Designing a minibinder against a cyanobacterial glucosyl transferase

An arginine, with its long stem and flat, positively charged tip, stands on a helix in the target site, close to a proline and a stretch of hydrophobic side chains. The target is a glucosyl transferase from Cyanobacteriota, and the binder is an 82-residue miniprotein.

Target sequence: MILTTVGTEPYPFNRLMSWLQVLVNRELIQEELIVQYGSCSVWPESKDCFADIPETELIQLGKDARLIIGHCDPHWLKCFDKTANPYILVPRAQCYKEHIDDRQIELASNLALAGVPIAWSPGDLVRFLHSPRRISRSTLMTVANETVKRSLKKGR

Starting binder: LNDFFSEKDFREAYKELLPVFTEYLGKGKTYEQIKDIVFDRVKKAIAGIPIKTQESIEKHLALYALVVKVIDAVIEYLKSQQ

Here is the predicted structure of the unmutated complex.
Amino acid sequence: MILTTVGTEPYPFNRLMSWLQVLVNRELIQEELIVQYGSCSVWPESKDCFADIPETELIQLGKDARLIIGHCDPHWLKCFDKTANPYILVPRAQCYKEHIDDRQIELASNLALAGVPIAWSPGDLVRFLHSPRRISRSTLMTVANETVKRSLKKGR
Amino acid sequence: LNDFFSEKDFREAYKELLPVFTEYLGKGKTYEQIKDIVFDRVKKAIAGIPIKTQESIEKHLALYALVVKVIDAVIEYLKSQQ
């Protein structure tokens, strides 16, 4: 089972949902999906889907998943880095009205340099689905904290 | 392989990628490191192109499938030369 989570920000991440829908239709994902779609208005065909559930239940789904698809959010990392399961992150972009600014793009760029699988496109997502990987938790948290610190210094 | 790219596209991409692999192998890079370099170049080449419609997603997936197929052919060839 693959878990996809996009958080509950009031900015829809419909672009990722559309990518996943095409991957399912093209049988590039044949595994069962469980989807937290937050404020999205579309989502892929899935075994189960919900806008939101309690965080403890969501973390348990992450522990049961073979692979987790998420967004580039520091709270997301804090929740799901504790699972042993590999993950792929897709950054929200301000130009698509998916976030208030490009802080997820900045975090994604830094995480990619550290070896985190960041999908900038549906092709990247397919590539990482076939070759799951993780980096050390200490490296991940250092990169996430430094990126957030820089964003706060810029007044974001 | 797909509806978006022809055998000519495959041959042209092969001609472009073979020297890239040869150069970076000579610099001591592994095949996996060179794959990452190639996909980084693909990412940069398509930067700024929106990928949110079904057609754009499918065309992009077809491009990635072509690149993977060419990479596999280049690696197979290079391994056969040992």

That arginine is the target's Arg127, which the binder's second helix meets at the outset through Asp36 and Phe39. The binder's third helix lies across the target's Trp19, Val22, Leu23, Arg26 and Pro122. All structures here are computed, and every outcome is a calculated assessment of the interface, with nothing measured. Each variant is made from the best design so far, the incumbent, and compared with it.

1. What does F39V do in the binder's second helix? Prediction: the variant comes out far behind. Phe39 rests against the target's Arg127, whereas with valine the binder finds no reliable placement. A short, branched side chain probably cannot replace the broad face that a ring offers an arginine.

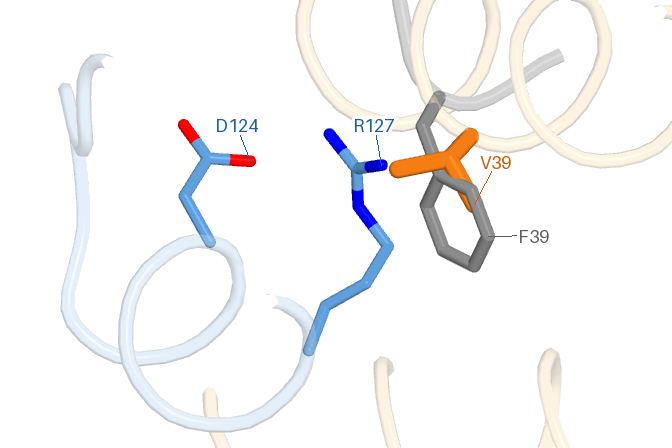
F39V beside the target's Asp124 and Arg127, with the old side chain in gray, the new one in orange and target residues in blue. The close-ups each come from a single predicted structure, whose polar contacts are dashed; the text goes by what most predictions agree on, which may be fewer bonds.

2. How does F4Y, in the binder's N-terminal loop, compare? Prediction: it comes out about level, and the incumbent stays. Neither ring keeps a lasting hold on the target, so the added hydroxyl seems to have little to act on.

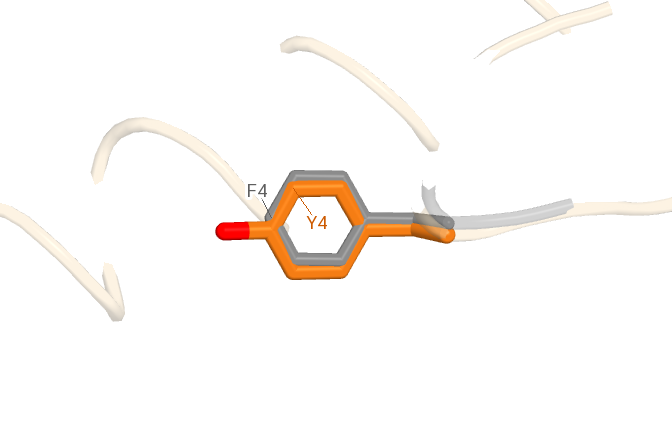
F4Y, with no target residue near enough to draw.

3. What happens when F39Q and Y64H are made together? Prediction: the pair lands far behind. In the incumbent, Phe39 meets the target's Arg127, while Tyr64, on the third helix, covers the target's Gly123 and Asp124 and hydrogen-bonds to the latter. With both large rings replaced, the model cannot position the binder with confidence. Either edit, or both, could be responsible.

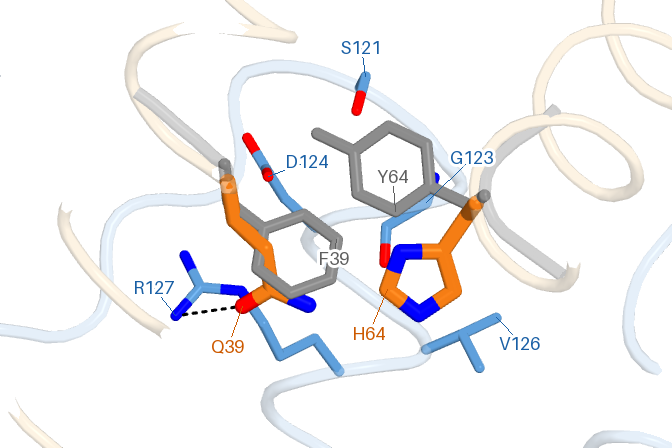
Y64H and F39Q near the target's Ser121, Gly123, Asp124, Val126 and Arg127.

4. How does L61R fare in the third helix? Prediction: it falls far behind. Leu61 nestles among the target's Leu23, Leu28 and Pro122, and the arginine variant has no dependable binding arrangement. The likely trouble is a long, charged side chain pushed into a hydrophobic patch.

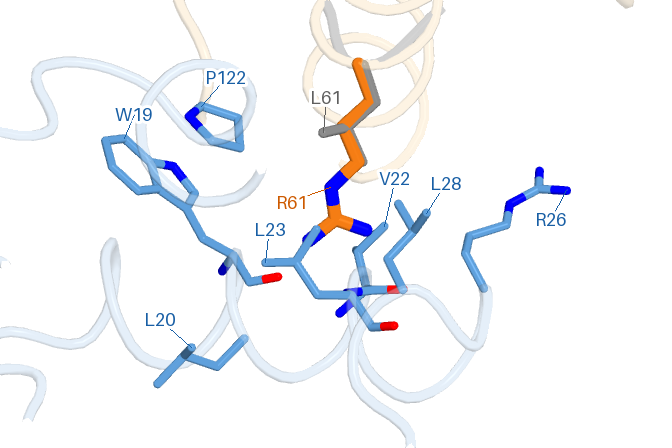
L61R laid onto the earlier design's pose, among the target's Trp19, Val22, Leu23, Arg26, Leu28 and Pro122.

5. What follows from F39H? Prediction: the variant comes out far ahead and becomes the incumbent. Histidine keeps a ring against the target's Arg127, but the binder shifts. Its Asp40 gains a salt bridge to Arg127, Lys35 hydrogen-bonds to the target's Ser131, and Phe4 reaches the target's Arg26. Contacts with the target's Trp120, Arg15 and Trp19 are given up by Lys43, Lys52 and the Ile51 backbone, respectively. The gain may owe more to this new seating than to histidine's own contact.

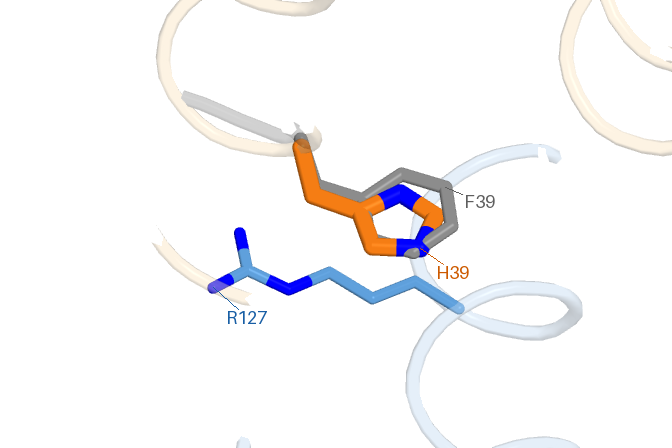
F39H at the target's Arg127, with the old binder laid onto the new pose.

6. Does L1F, at the binder's N-terminus, make a difference? Prediction: it comes out behind. Leu1 only grazes the target's Arg26 and Glu27, and phenylalanine makes no persistent contact. So small a change in contacts does not explain the setback.

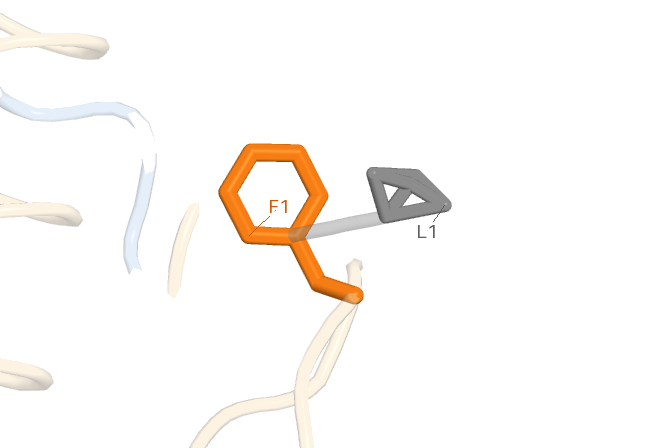
L1F, with the old binder laid onto the new pose and no target residue in range.

7. What about I51V, in the loop before the third helix? Prediction: this variant finishes far behind. Both side chains touch the target's Pro122, but the binder's His60 loses that proline and its hydrogen bond to the target's Ser121, and Asp40 loses its bridge to Arg127. Lys35 and Glu32 gain contacts at the target's His130 and Ser131. Isoleucine's extra carbon may help seat the surrounding interface.

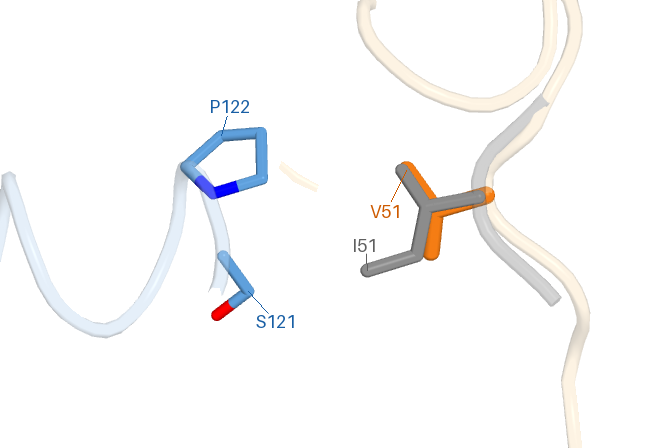
I51V next to the target's Ser121 and Pro122.

8. Where does the combination of L1E and F4Y stand? Prediction: behind the incumbent. Phe4 by now leans on the target's Arg26 and Leu28, but neither Tyr4 nor Glu1 stays in touch with the target. The binder shifts, recovering its starting contacts with the target's Arg15, Trp19 and Trp120 while losing the salt bridges from Asp40 to Arg127 and from Lys43 to Asp124. F4Y was neutral alone in a different pose, so the cost cannot be assigned to either edit.

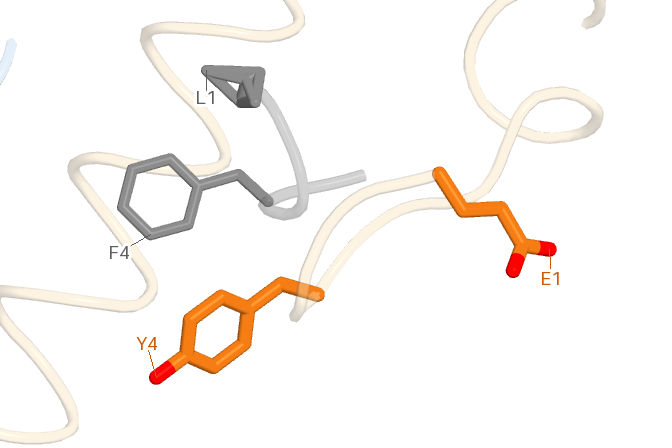
F4Y and L1E, with the old binder laid onto the new pose and no target residue close by.

9. What is the effect of H39E? Prediction: the variant drops far behind. His39 lies against the target's Arg127, and although glutamate could in principle pair with that charge, no trustworthy pose emerges. The position seems to need a ring more than an opposite charge.

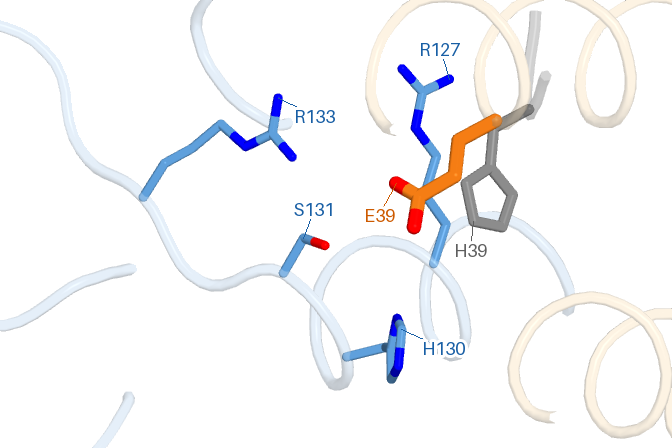
H39E laid onto the earlier design's pose, near the target's Arg127, His130, Ser131 and Arg133.

10. How does L1K turn out? Prediction: it trails the incumbent. Lysine gives up leucine's faint contact with the target's Arg26 and Glu27. As in variant 8, the starting contacts with the target's Arg15, Trp19 and Trp120 return, while Phe4 leaves Arg26, Lys35 leaves Ser131 and Asp40 leaves Arg127. The terminus may influence how the binder sits, though its own contacts do not show how.

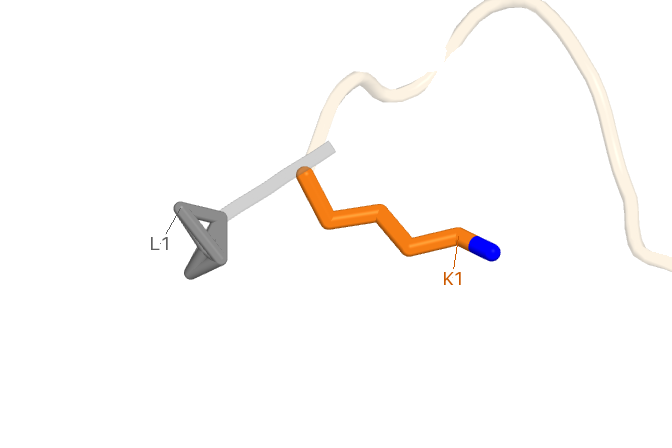
L1K, with the old binder laid onto the new pose and no target residue within drawing distance.

11. What does H39D bring? Prediction: it ends up far behind. The ring that meets the target's Arg127 is gone, and the binder's placement becomes uncertain. Aspartate fares as glutamate does, perhaps also because another acid near the binder's Asp36 and Asp40 crowds negative charges together.

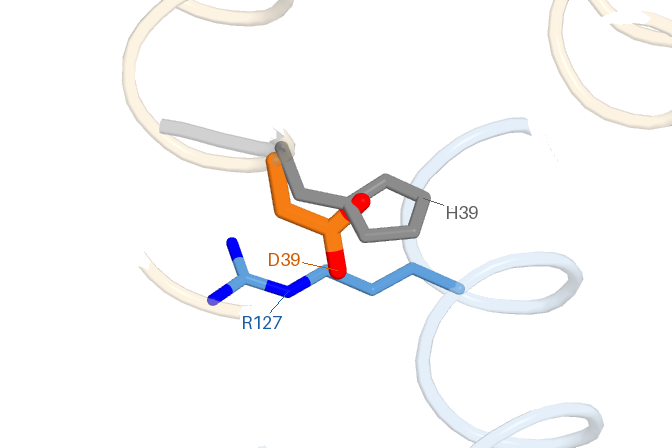
H39D laid onto the earlier design's pose, beside the target's Arg127.

12. How does E58R, on the third helix, compare? Prediction: it comes out far behind. Glu58 forms a salt bridge with the target's Arg26. Arginine still touches that residue but brings positive charge close to positive charge, and repulsion is the likely cost. The binder's Leu61 also parts from the target's Leu28, and its Asp72 from His130.

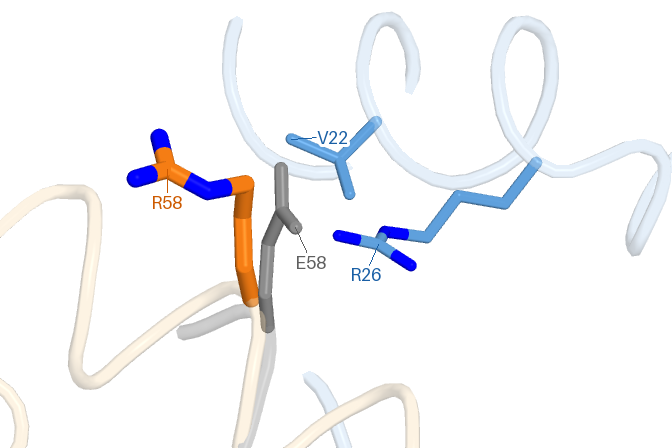
E58R with the target's Val22 and Arg26.

13. And E58Y at the same position? Prediction: the variant comes out behind. Tyrosine spreads over the target's Val22, Arg26 and Leu28, and the binder's Asn2 gains hydrogen bonds to the target backbone at Glu27 and Leu28. However, the salt bridge to Arg26 disappears, as do the links from Phe4 to Arg26, Asp40 to Arg127 and His60 to Ser121. A neutral ring apparently costs less than a like charge, yet does not replace the acid.

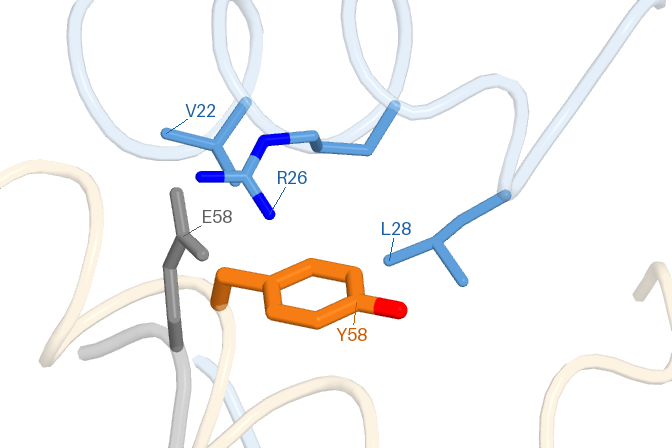
E58Y with the target's Val22, Arg26 and Leu28.

14. What does K43H change in the second helix? Prediction: it runs about even, so the incumbent is kept. Lysine's salt bridge to the target's Asp124 gives way to histidine resting on the target's Trp120. The binder shifts, with Ile51 and Ile57 gaining contacts at the target's Trp19, while Phe4, Lys35 and Asp40 lose those gained in variant 5. The exchanges seem to cancel, suggesting that no single one of these salt bridges is indispensable.

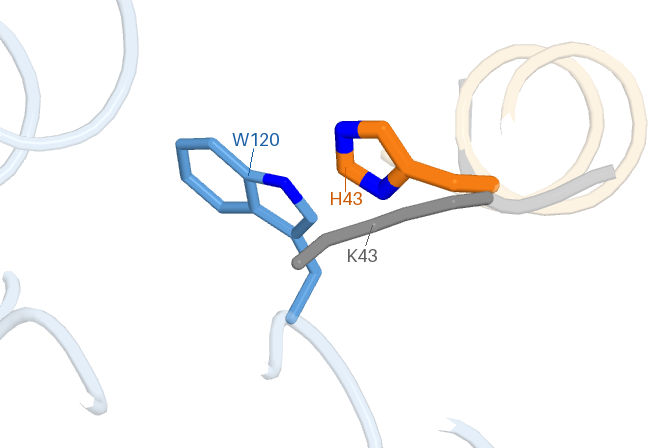
K43H by the target's Trp120, with the old binder laid onto the new pose.

15. What comes of L61I? Prediction: it comes out ahead and is carried forward with His39. Isoleucine keeps leucine's contacts with the target's Val22, Leu23 and Pro122, and trades Leu28 for Val126. Nearby, Ile57 gains the target's Trp19 and Glu58 gains Val22, although His60 loses its hydrogen bond to Ser121. Branching closer to the backbone plausibly fits this hydrophobic patch more snugly.

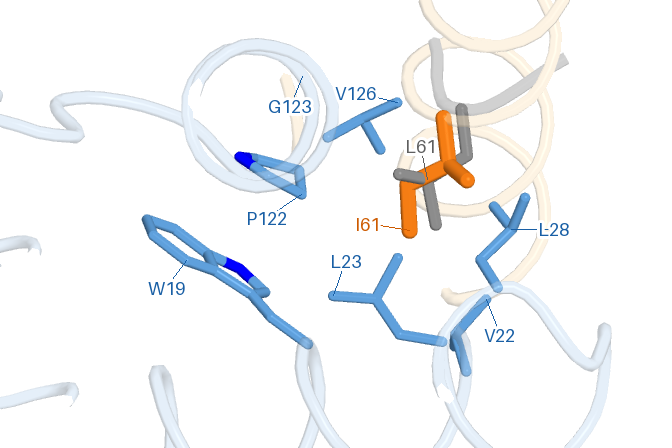
L61I among the target's Trp19, Val22, Leu23, Leu28, Pro122 and Val126.

16. Where does L1Y place? Prediction: about level with the incumbent, which stays. Leu1 now touches the target's Leu28, while tyrosine has no stable partner. That contact seems to be worth little, and the contacts do not explain why tyrosine is tolerated here when phenylalanine was not in an earlier design.

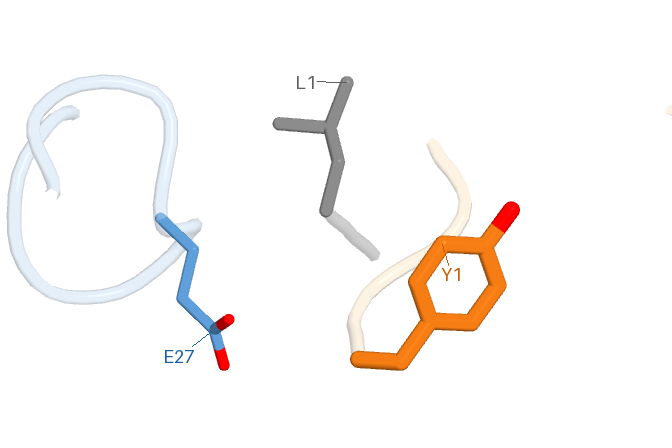
L1Y near the target's Glu27, with the old binder laid onto the new pose.

17. What does H60N do in the third helix? Prediction: the variant moves ahead and becomes the incumbent. Like histidine, asparagine sits against the target's Pro122 and hydrogen-bonds to the backbone of Gly123. The smaller amide may make that bond more comfortably, but the unchanged contacts leave the gain unexplained.

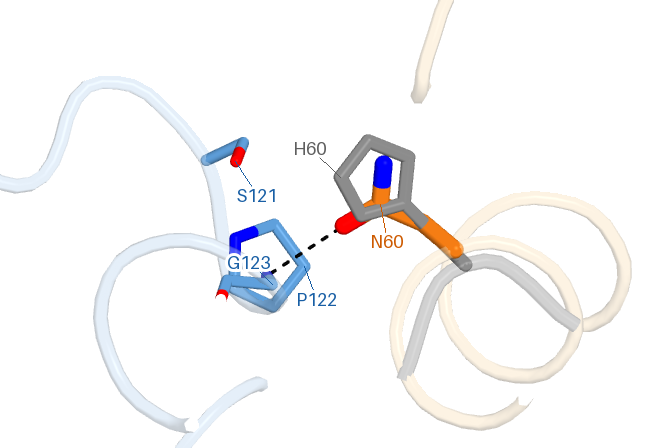
H60N at the target's Ser121, Pro122 and Gly123.

18. How does V68L, further along that helix, perform? Prediction: it falls behind. Valine touches the target's His130, and leucine extends to Val126 and Arg127 as well. Meanwhile, the binder's Asp72 loses His130 and its Lys35 loses Ser131. The larger side chain probably nudges its neighbours away from their partners.

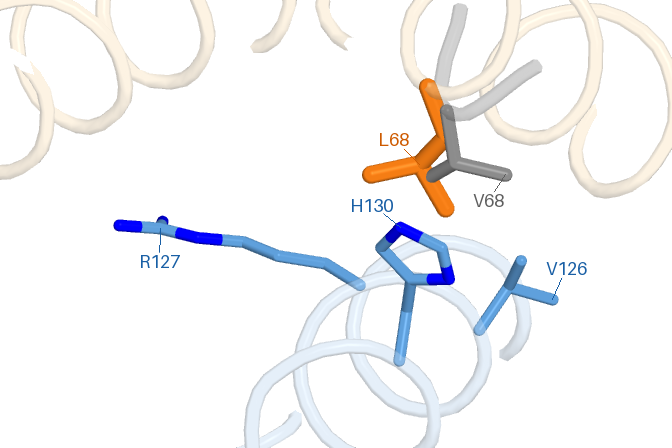
V68L against the target's Val126, Arg127 and His130.

19. What results from F4D together with H39F? Prediction: the pair comes out ahead, and both edits are kept. Phe4's contacts with the target's Arg26 and Leu28 are replaced by a salt bridge from Asp4 to Arg26, while the restored Phe39 meets Arg127 as histidine did. Lys35 lets go of the target's Ser131, and Ile61 of Val126. The new charge pair is a plausible contributor, but neither edit is tested alone in this design, so neither can claim the gain.

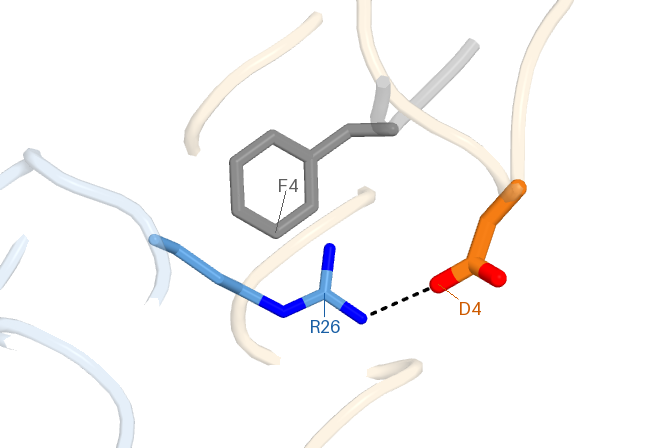
F4D beside the target's Arg26, with the old binder laid onto the new pose.

Variant 19 is the best design overall. It carries F4D, H60N and L61I, with position 39 back at phenylalanine, and it comes out far ahead of the start in the prediction, with a confidently modelled interface.

Final binder: LNDDFSEKDFREAYKELLPVFTEYLGKGKTYEQIKDIVFDRVKKAIAGIPIKTQESIEKNIALYALVVKVIDAVIEYLKSQQ

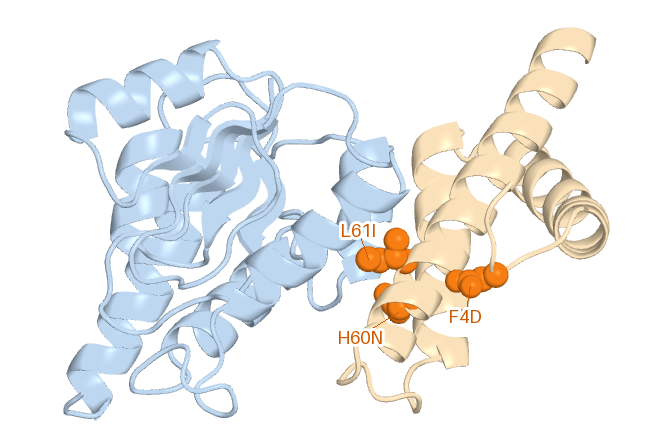
The whole final complex, with the target in pale blue, the binder in pale orange and side chains that differ from the start as orange spheres.

The predictions favor a binder that engages two target arginines and covers the hydrophobic surface between them. Arg127 wants a ring at binder position 39, either phenylalanine or histidine, with Asp36 and Asp40 supplying salt bridges alongside and Tyr64 lying close against it. The target's Arg26 wants an acid at position 58 and, in the best design, also pairs with Asp4.

Between the arginines, the predictions favor isoleucines at binder positions 51 and 61, which join Ile57 around the target's Pro122 and neighbouring Trp19, Val22 and Leu23. Position 60 does best with asparagine reaching the backbone of the target's Gly123, and position 68 with a compact valine by His130. Position 43 accepts lysine or histidine, and no replacement tried improves on Leu1.

The changes to avoid, on these predictions, are valine or an acid at 39, arginine at 58 or 61, and shortening Ile51 to valine. Tyrosine at 58 and leucine at 68 both touch more of the target yet come out behind, so added bulk is a poor trade when it displaces existing salt bridges and hydrogen bonds.